Minibinder variants against CXXC motif containing zinc binding protein

The target was CXXC motif containing zinc binding protein, from Amniota.

Target sequence: MGKIALQLKATLENVTNLRPVGEDFRWYLKMKCGNCGEISEKWQYIRLMDSVALKGGRGSASMVQKCKLCARENSIDILSSTIKAYNAEDNEKFKTIVEFECRGLEPVDFQPQDWTDYDEKAQESVGIFEVTHQFVKC

Starting binder sequence: MSWEEIYAEGRELLKNGEIEAAENFFVSEAKKAAESEEIKEEAEKILNKAKKYLKEGEHINSLMYFNSALREAFGQ

This is the structural model for those sequences.
């Protein structure tokens, strides 16, 4: 049980304030069971809008899942107050963009994307490149 | 065609300034892939949000939602 930070590092071109903009934004993750180490074969997603009550009056989580291998009931919660934009000043540096409260579901992979956009009329290039990520216990 | 290949192609269309073509491509491929009416309805909700961002010029946010729509449609 504990907090895990997702850190992003990217090269930005003419872009700033990169952040999810809705409670329905899907954080696609691969998860590991903290008890037995089983890692999900498929990508799963969690959203701020999803809330599942935890037993014993311990509040809620974004997802509760029973491990297929060891049957342990695990949970993960998106800590909404920790969501931060990746800004131009962060360029080419790792920055924490979200933290998760993990009770047995540990994120181990995140699927970021590259893209560019070029407006020939404005002669600008807009894009996010060389995206990498890491998870850090915190 | 896999959902990843569709995403890459639609992103390339958008990168090249073919905004309407990119939108039509994403919408068409997601609807074609959806195997049930329930999946199609959920994908369409996501597609509508992606289209709104695209109309607003928010290309990064639009692509994030097009990606989610494709993954929903393909069961990924």
């Amino acid at each position: 049980m504990g907090k895990i930070a997702l850190q992003l590092k990217a090269t930005l071109e003419n872009v700033t304030n990169l952040r999810p903009v809705g409670e329905d934004f899907r954080w696609y993750l691969k998860m590991k069971c903290g008890n037995c180490g089983e890692i999900s074969e498929k990508w799963q997603y969690i959203r701020l809008m999803d809330s599942v009550a935890l037993k014993g009056g311990r509040g809620s989580a974004s997802m509760v899942q029973k491990c297929k291998l060891c049957a342990r009931e695990n949970s993960i919660d998106i800590l909404s107050s920790t969501i931060k934009a990746y800004n131009a000043e962060d360029n080419e540096k790792f920055k924490t963009i979200v933290e998760f409260e993990c009770r047995g579901l540990e994120p181990v992979d995140f699927q970021p994307q590259d893209w560019t956009d070029y407006d020939e009329k404005a002669q600008e290039s807009v894009g996010i490149f060389e995206v990498t990520h890491q998870f850090v216990k915190c | 065609m896999s959902w990843e290949e569709i995403y890459a192609e639609g992103r390339e269309l958008l990168k090249n300034g073919e905004i309407e073509a990119a939108e039509n491509f994403f919408v068409s491929e997601a609807k074609k892939a959806a195997e049930s009416e329930e999946i199609k309805e959920e994908a369409e909700k996501i597609l509508n949000k992606a289209k709104k961002y695209l109309k607003e010029g928010e290309h990064i946010n639009s692509l994030m939602y097009f990606n989610s729509a494709l993954r929903e449609a393909f069961g990924q």

Nothing here was measured experimentally; all structures and binding effects are computational predictions.

On a first look, N67D seemed to hurt predicted binding relative to the starting binder, which remained the template. Both side chains, on binder helix 4, rested against target Q113, but binder K49 lost its packing with target D24. The added negative charge may have been unwelcome on this fairly acidic surface.

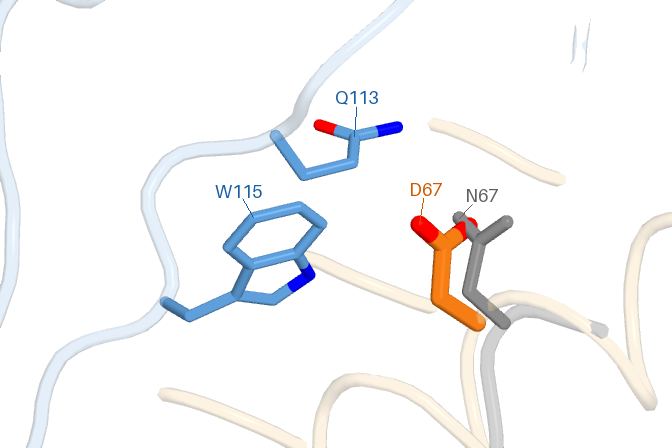
N67D beside target Q113 and W115, with the old side chain gray, the new one orange and target residues blue. Here and below, any dashes link polar atoms that lie close in one sampled model; the text counts only contacts that most of the models share.

With M64F on helix 4, the complex was predicted to be less stable. Phenylalanine kept methionine's contact with target F25 and added target W115, but binder I60 lost W115 and binder H59 lost target D117. The rigid ring may have displaced its neighbors.

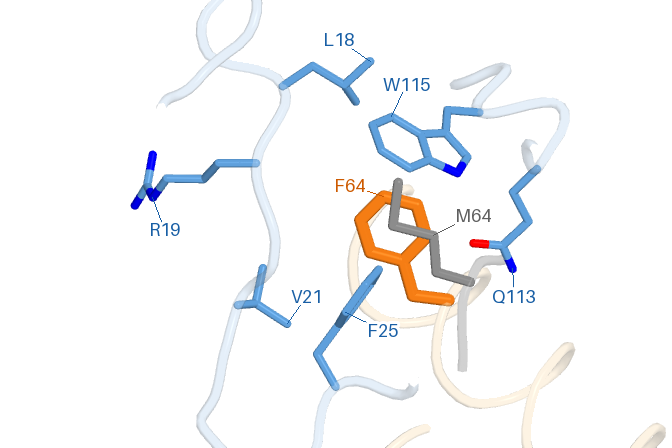
M64F with target V21, F25, Q113 and W115.

Modelled binding after R71P was greatly reduced. The arginine on helix 4 had lain against target Y28 and W43 and hydrogen-bonded to target Q111. The variant could not be placed reliably, plausibly because proline both removed those contacts and distorted the helix.

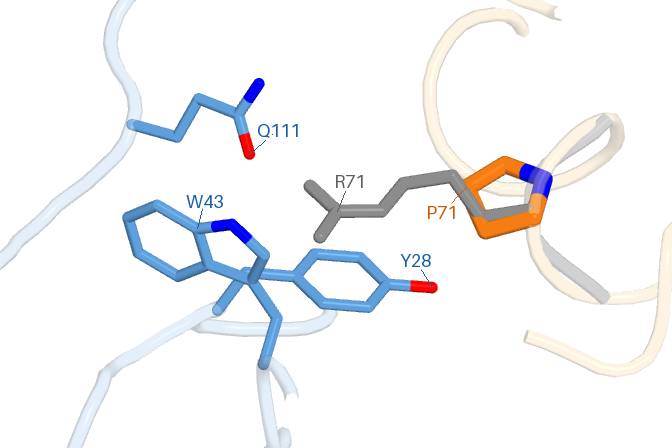
R71P overlaid on the template's pose, near target Y28, W43 and Q111.

What L63N did to predicted binding was improve it, and this variant became the template. Leucine on helix 4 had packed against target W115, whereas asparagine only grazed target W115 and D117. The benefit may have arisen elsewhere: binder N61 gained a hydrogen bond to the backbone of target V21, and binder Y65 met target F25.

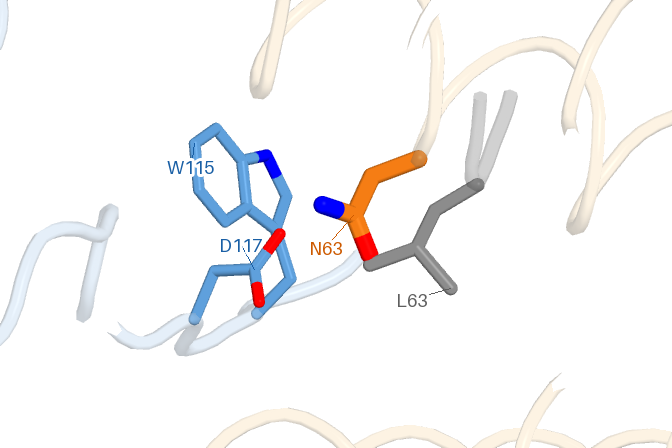
L63N beside target W115 and D117.

In the A8S/K49S/N67Q variant, predicted recognition of the target was better, and all three mutations were carried forward. Binder S8, on helix 1, made no lasting target contact. On helix 3, S49 replaced a salt bridge to target D24 with a hydrogen bond, while Q67 on helix 4 reached target Q113 and hydrogen-bonded to the backbone of target D114. The binder also shifted, pairing its E42 with target R47. No single mutation could be credited.

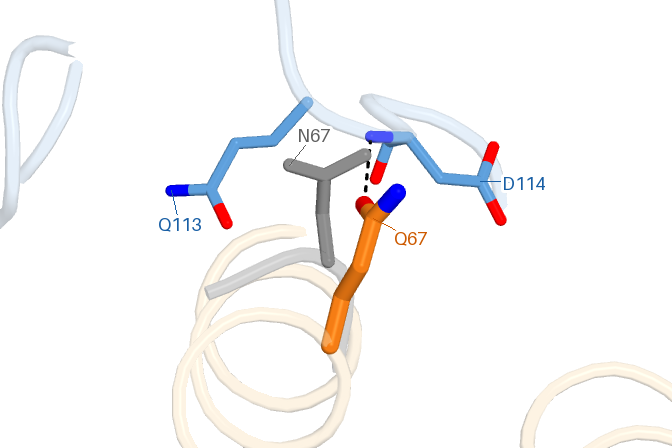
N67Q beside target Q113 and D114.

The binder bearing I46M was predicted to hold the target far more weakly than the template did. Isoleucine on helix 3 had only brushed target R26, and methionine pressed against it. Binder Y7 and R11 lost their interactions with target D114, suggesting that the longer side chain disturbed the wider fit.

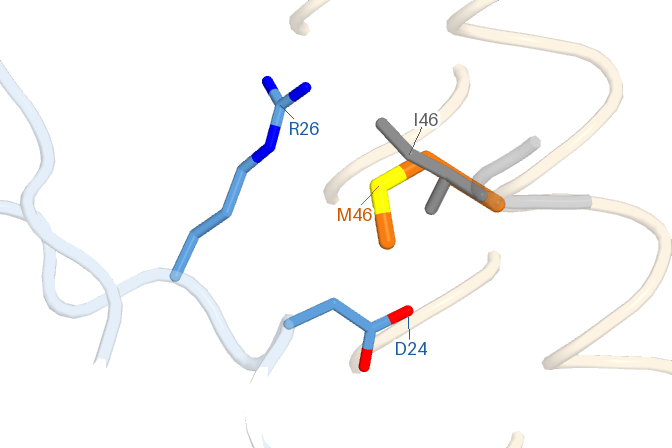
I46M near target D24 and R26.

At a glance, S49K/N61S/M64F seemed to hurt modelled binding. Binder K49 restored the salt bridge to target D24, but S61 gave up asparagine's hydrogen bonds to the backbone of target R19 and V21. In the shifted pose, binder F64 kept target F25 but lacked methionine's contacts with target Q113 and W115. Only M64F had been tried alone, also unfavorably.

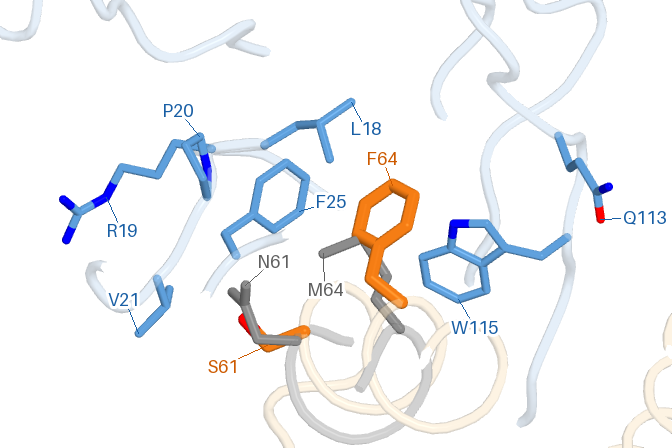
M64F and N61S with target R19, V21, F25, Q113 and W115.

Once the binder acquired E58K/Q67Y/E72Q, the complex was expected to be much less stable, and no dependable pose emerged. The mutations reversed a loop charge near target V21, replaced the glutamine bonded to target D114, and neutralized the salt-bridge partner of target R26. Their separate effects were unresolved.

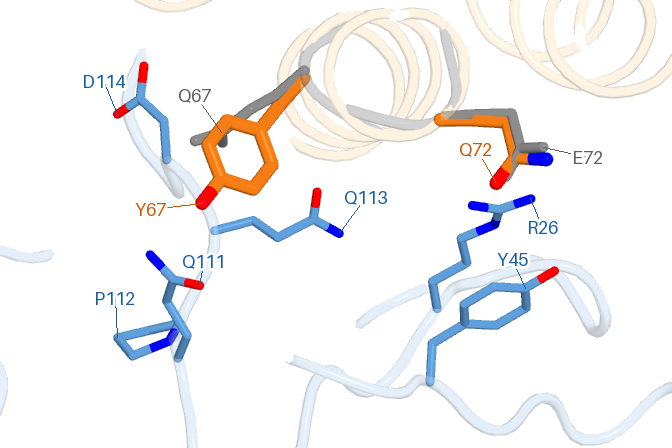
Q67Y and E72Q overlaid on the template's pose, near target R26, Q113 and D114.

Predicted binding after I46L was essentially unchanged, and the template was kept. Leucine, like isoleucine, only skimmed target R26. Binder S49 and I60 lost contacts with target D24 and T116, respectively, but a hydrophobic side chain of the same size appeared tolerable here.

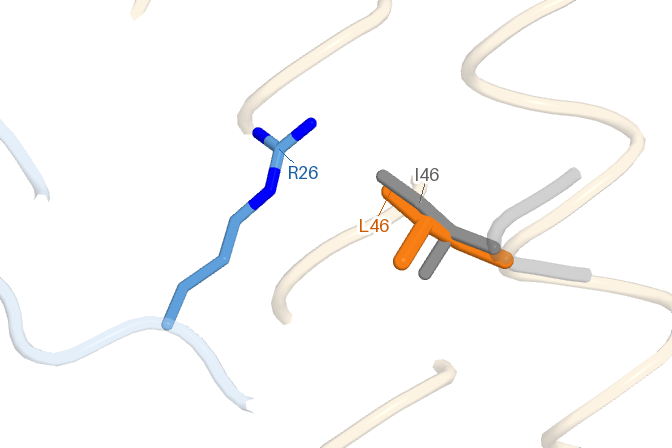
I46L beside target R26.

The effect of E72A was to reduce computed binding sharply. Glutamate on helix 4 had packed against target R26 and formed a salt bridge with it, whereas the short, uncharged alanine hardly reached it. New contacts with R26 from binder I46 and Q76 apparently did not compensate.

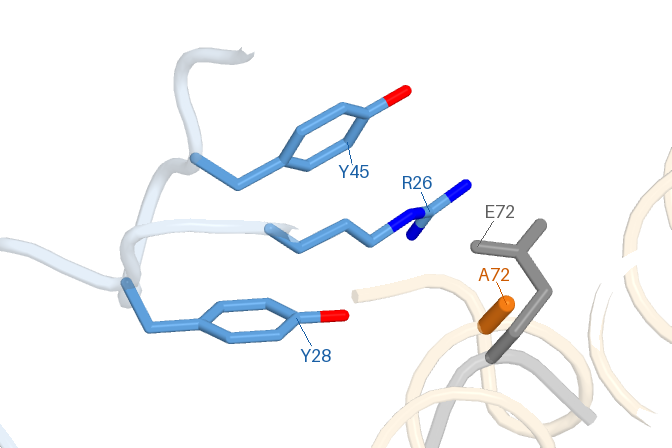
E72A with target R26, Y28 and Y45.

In the N61K variant, predicted recognition was far poorer, with no reliable placement on the target. Asparagine on helix 4 had nestled against target P20 and V21 and hydrogen-bonded to the backbone of target R19 and V21. A long, charged lysine probably could not reproduce that compact amide's geometry.

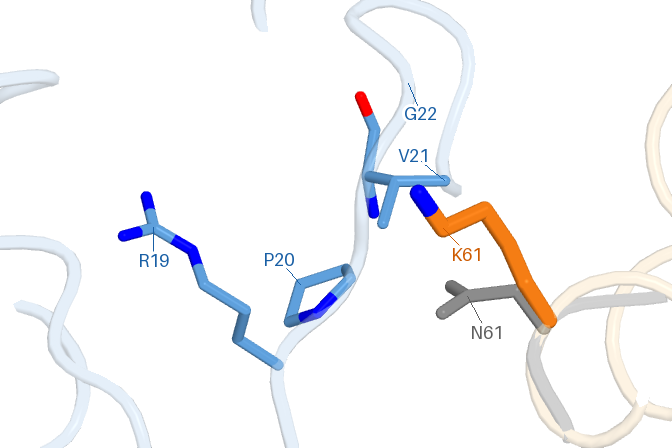
N61K overlaid on the template's pose, near target R19, P20, V21 and G22.

The binder bearing S49T was modelled as sticking much less well than the template. Threonine retained a hydroxyl but lost the hydrogen bond to target D24, and binder Y7, K15 and I60 also lost contacts. Its extra methyl group may have misdirected the hydroxyl or strained helix 3.

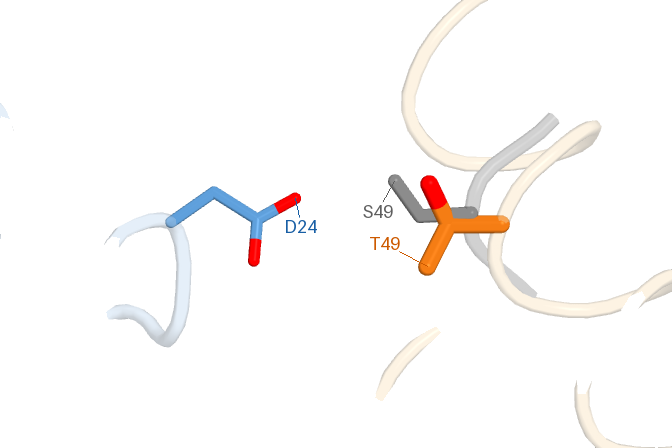
S49T beside target D24.

A quick assessment of R71V suggested weaker predicted binding. Valine still touched target Y28 but could not hydrogen-bond to target Q111. The penalty was milder than for proline, consistent with valine preserving the helix and some packing while lacking arginine's reach.

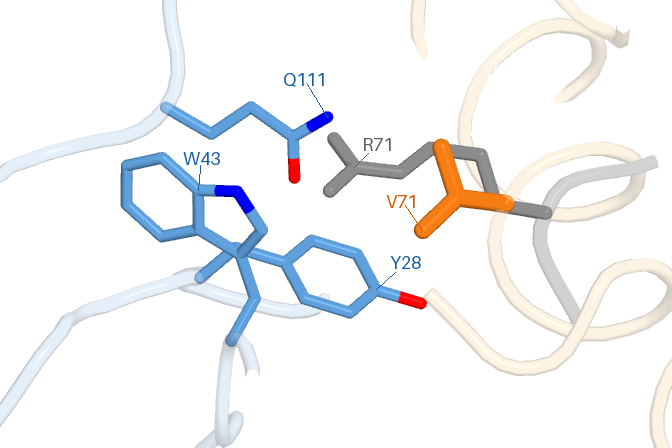
R71V with target Y28, W43 and Q111.

With S68E, the computed complex was far less stable. Serine on helix 4 had hydrogen-bonded to target Q113, and the variant found no convincing pose. Glutamate may have been too large for the space, or its charge too costly to bury.

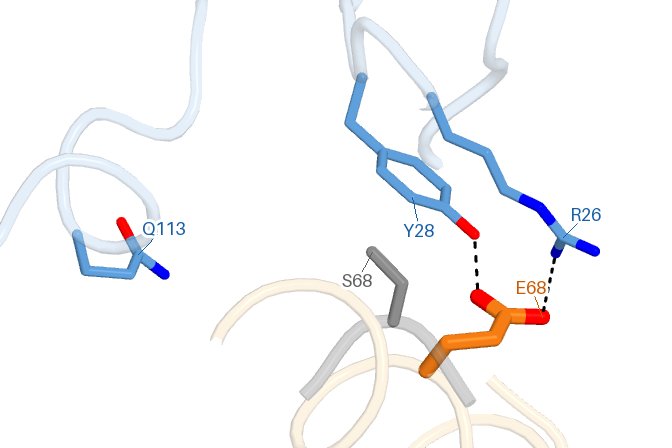
S68E near target R26, Y28 and Q113.

Predicted binding after Y53W was greatly improved, and this variant became the template. Both rings, on helix 3, lay against target V21. The larger indole may have covered that hydrophobic side chain more fully, but the contacts did not explain so large a gain; binder R11, I60 and N63 each lost an interaction.

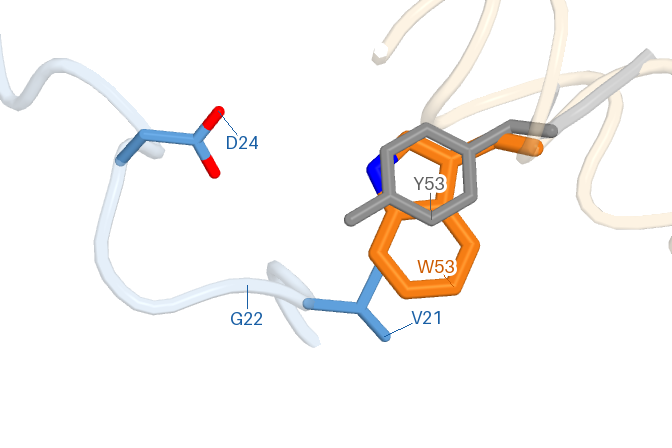
Y53W with target V21, G22 and D24.

What E72F did, relative to the new template, was cut predicted binding severely. The ring made only glancing contact with target R26 and Y28, and the salt bridge to R26 disappeared. Binder E12 gained one with target K121, but, as with alanine, losing the acid at position 72 seemed to matter more.

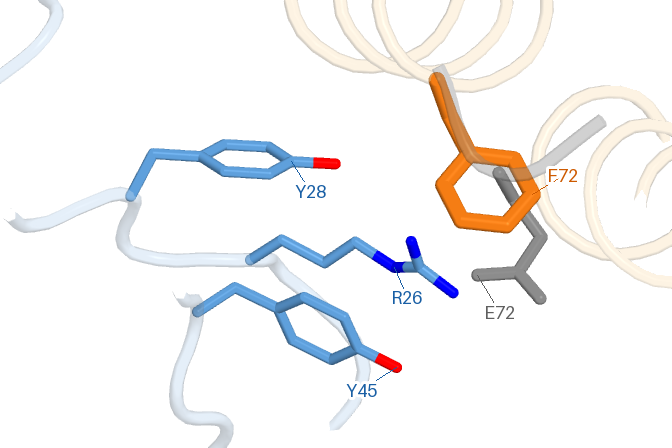
E72F with target R26, Y28 and Y45.

In the I46N variant, modelled recognition was much poorer. Asparagine gained a hydrogen bond to target R26, but the binder shifted, breaking the links from its E42 to target R47 and from its S49 to target D24. Alongside the methionine and leucine results, this suggested that a compact hydrophobic residue here helped position helix 3.

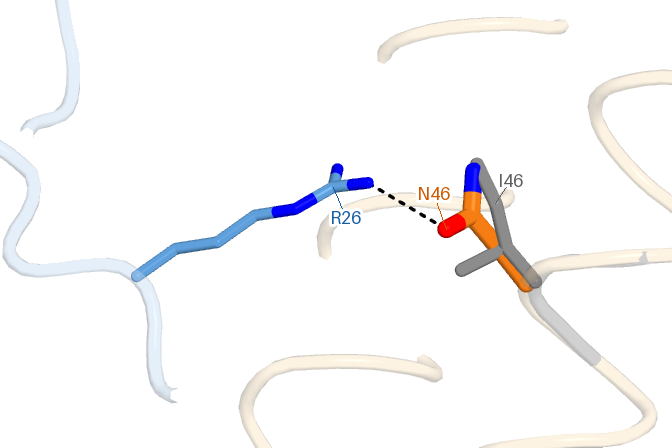
I46N beside target R26, with the template overlaid on the variant's pose.

The binder bearing S68K was expected to attach far more weakly than the template, and its placement was uncertain. In this template, serine sat lightly against target R26, Y28 and Q113. Since long side chains of either charge fared badly, crowding was a plausible cause.

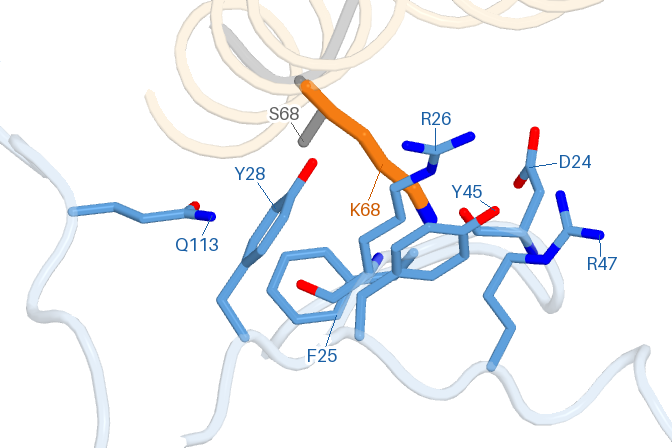
S68K overlaid on the template's pose, near target R26, Y28 and Q113.

On a quick pass, N61S/N63L/S68D seemed to hurt predicted binding badly. Binder S61 again lacked the hydrogen bonds to the backbone of target R19 and V21, and binder L63 scarcely met target Y118. Binder D68 packed against target R26, while binder E72 stopped doing so. Positions 61 and 68 had both been sensitive before, so either could have contributed.

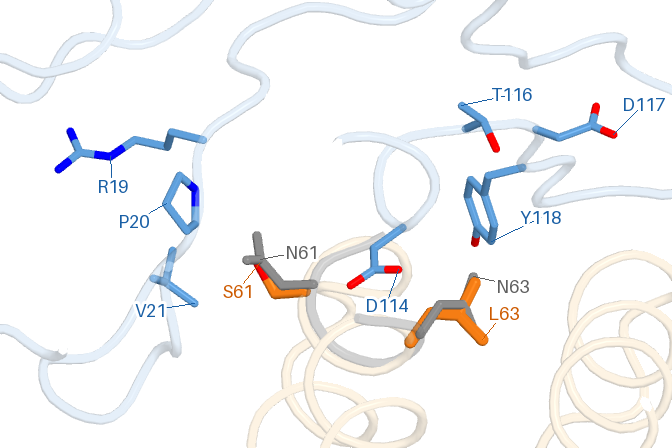
N61S and N63L with target R19, V21, T116, D117 and Y118.

The best design overall was A8S/K49S/Y53W/L63N/N67Q, which had a confidently modelled interface and was predicted to bind far better than the starting binder.

Final binder sequence: MSWEEIYSEGRELLKNGEIEAAENFFVSEAKKAAESEEIKEEAEKILNSAKKWLKEGEHINSNMYFQSALREAFGQ

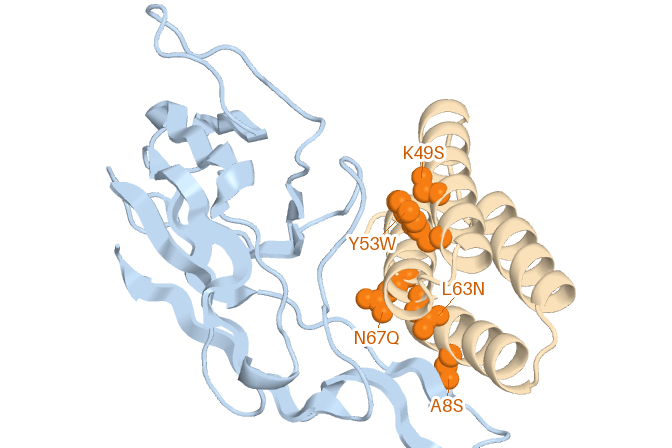
The final complex, with the target pale blue, the binder pale orange and side chains that differ from the start as orange spheres.

The predictions favored an interface carried by binder helices 3 and 4. On helix 4, they preferred asparagine at 61 to bond with the backbone of target R19 and V21, flexible methionine at 64 against target F25, Q113 and W115, long arginine at 71 against target Y28 and Q111, and glutamate at 72 opposite target R26. Binder Y65 engaged target V21, D24 and F25, and binder E42 paired with target R26 and R47, though neither was varied. On helix 3, the preferences were tryptophan at 53 over target V21, isoleucine or leucine at 46, and serine rather than threonine at 49, facing target D24. Asparagine outperformed leucine at binder position 63, while S8, S49 and Q67 were introduced only as a group.

The predictions argued against replacing the binder's small S68 with a larger, charged residue, removing the amide at 61 or the acid at 72, and placing phenylalanine at 64, aspartate at 67, proline or valine at 71, or methionine or asparagine at 46. They also gave reason to distrust a new contact taken alone, since several came with losses elsewhere and weaker predicted binding.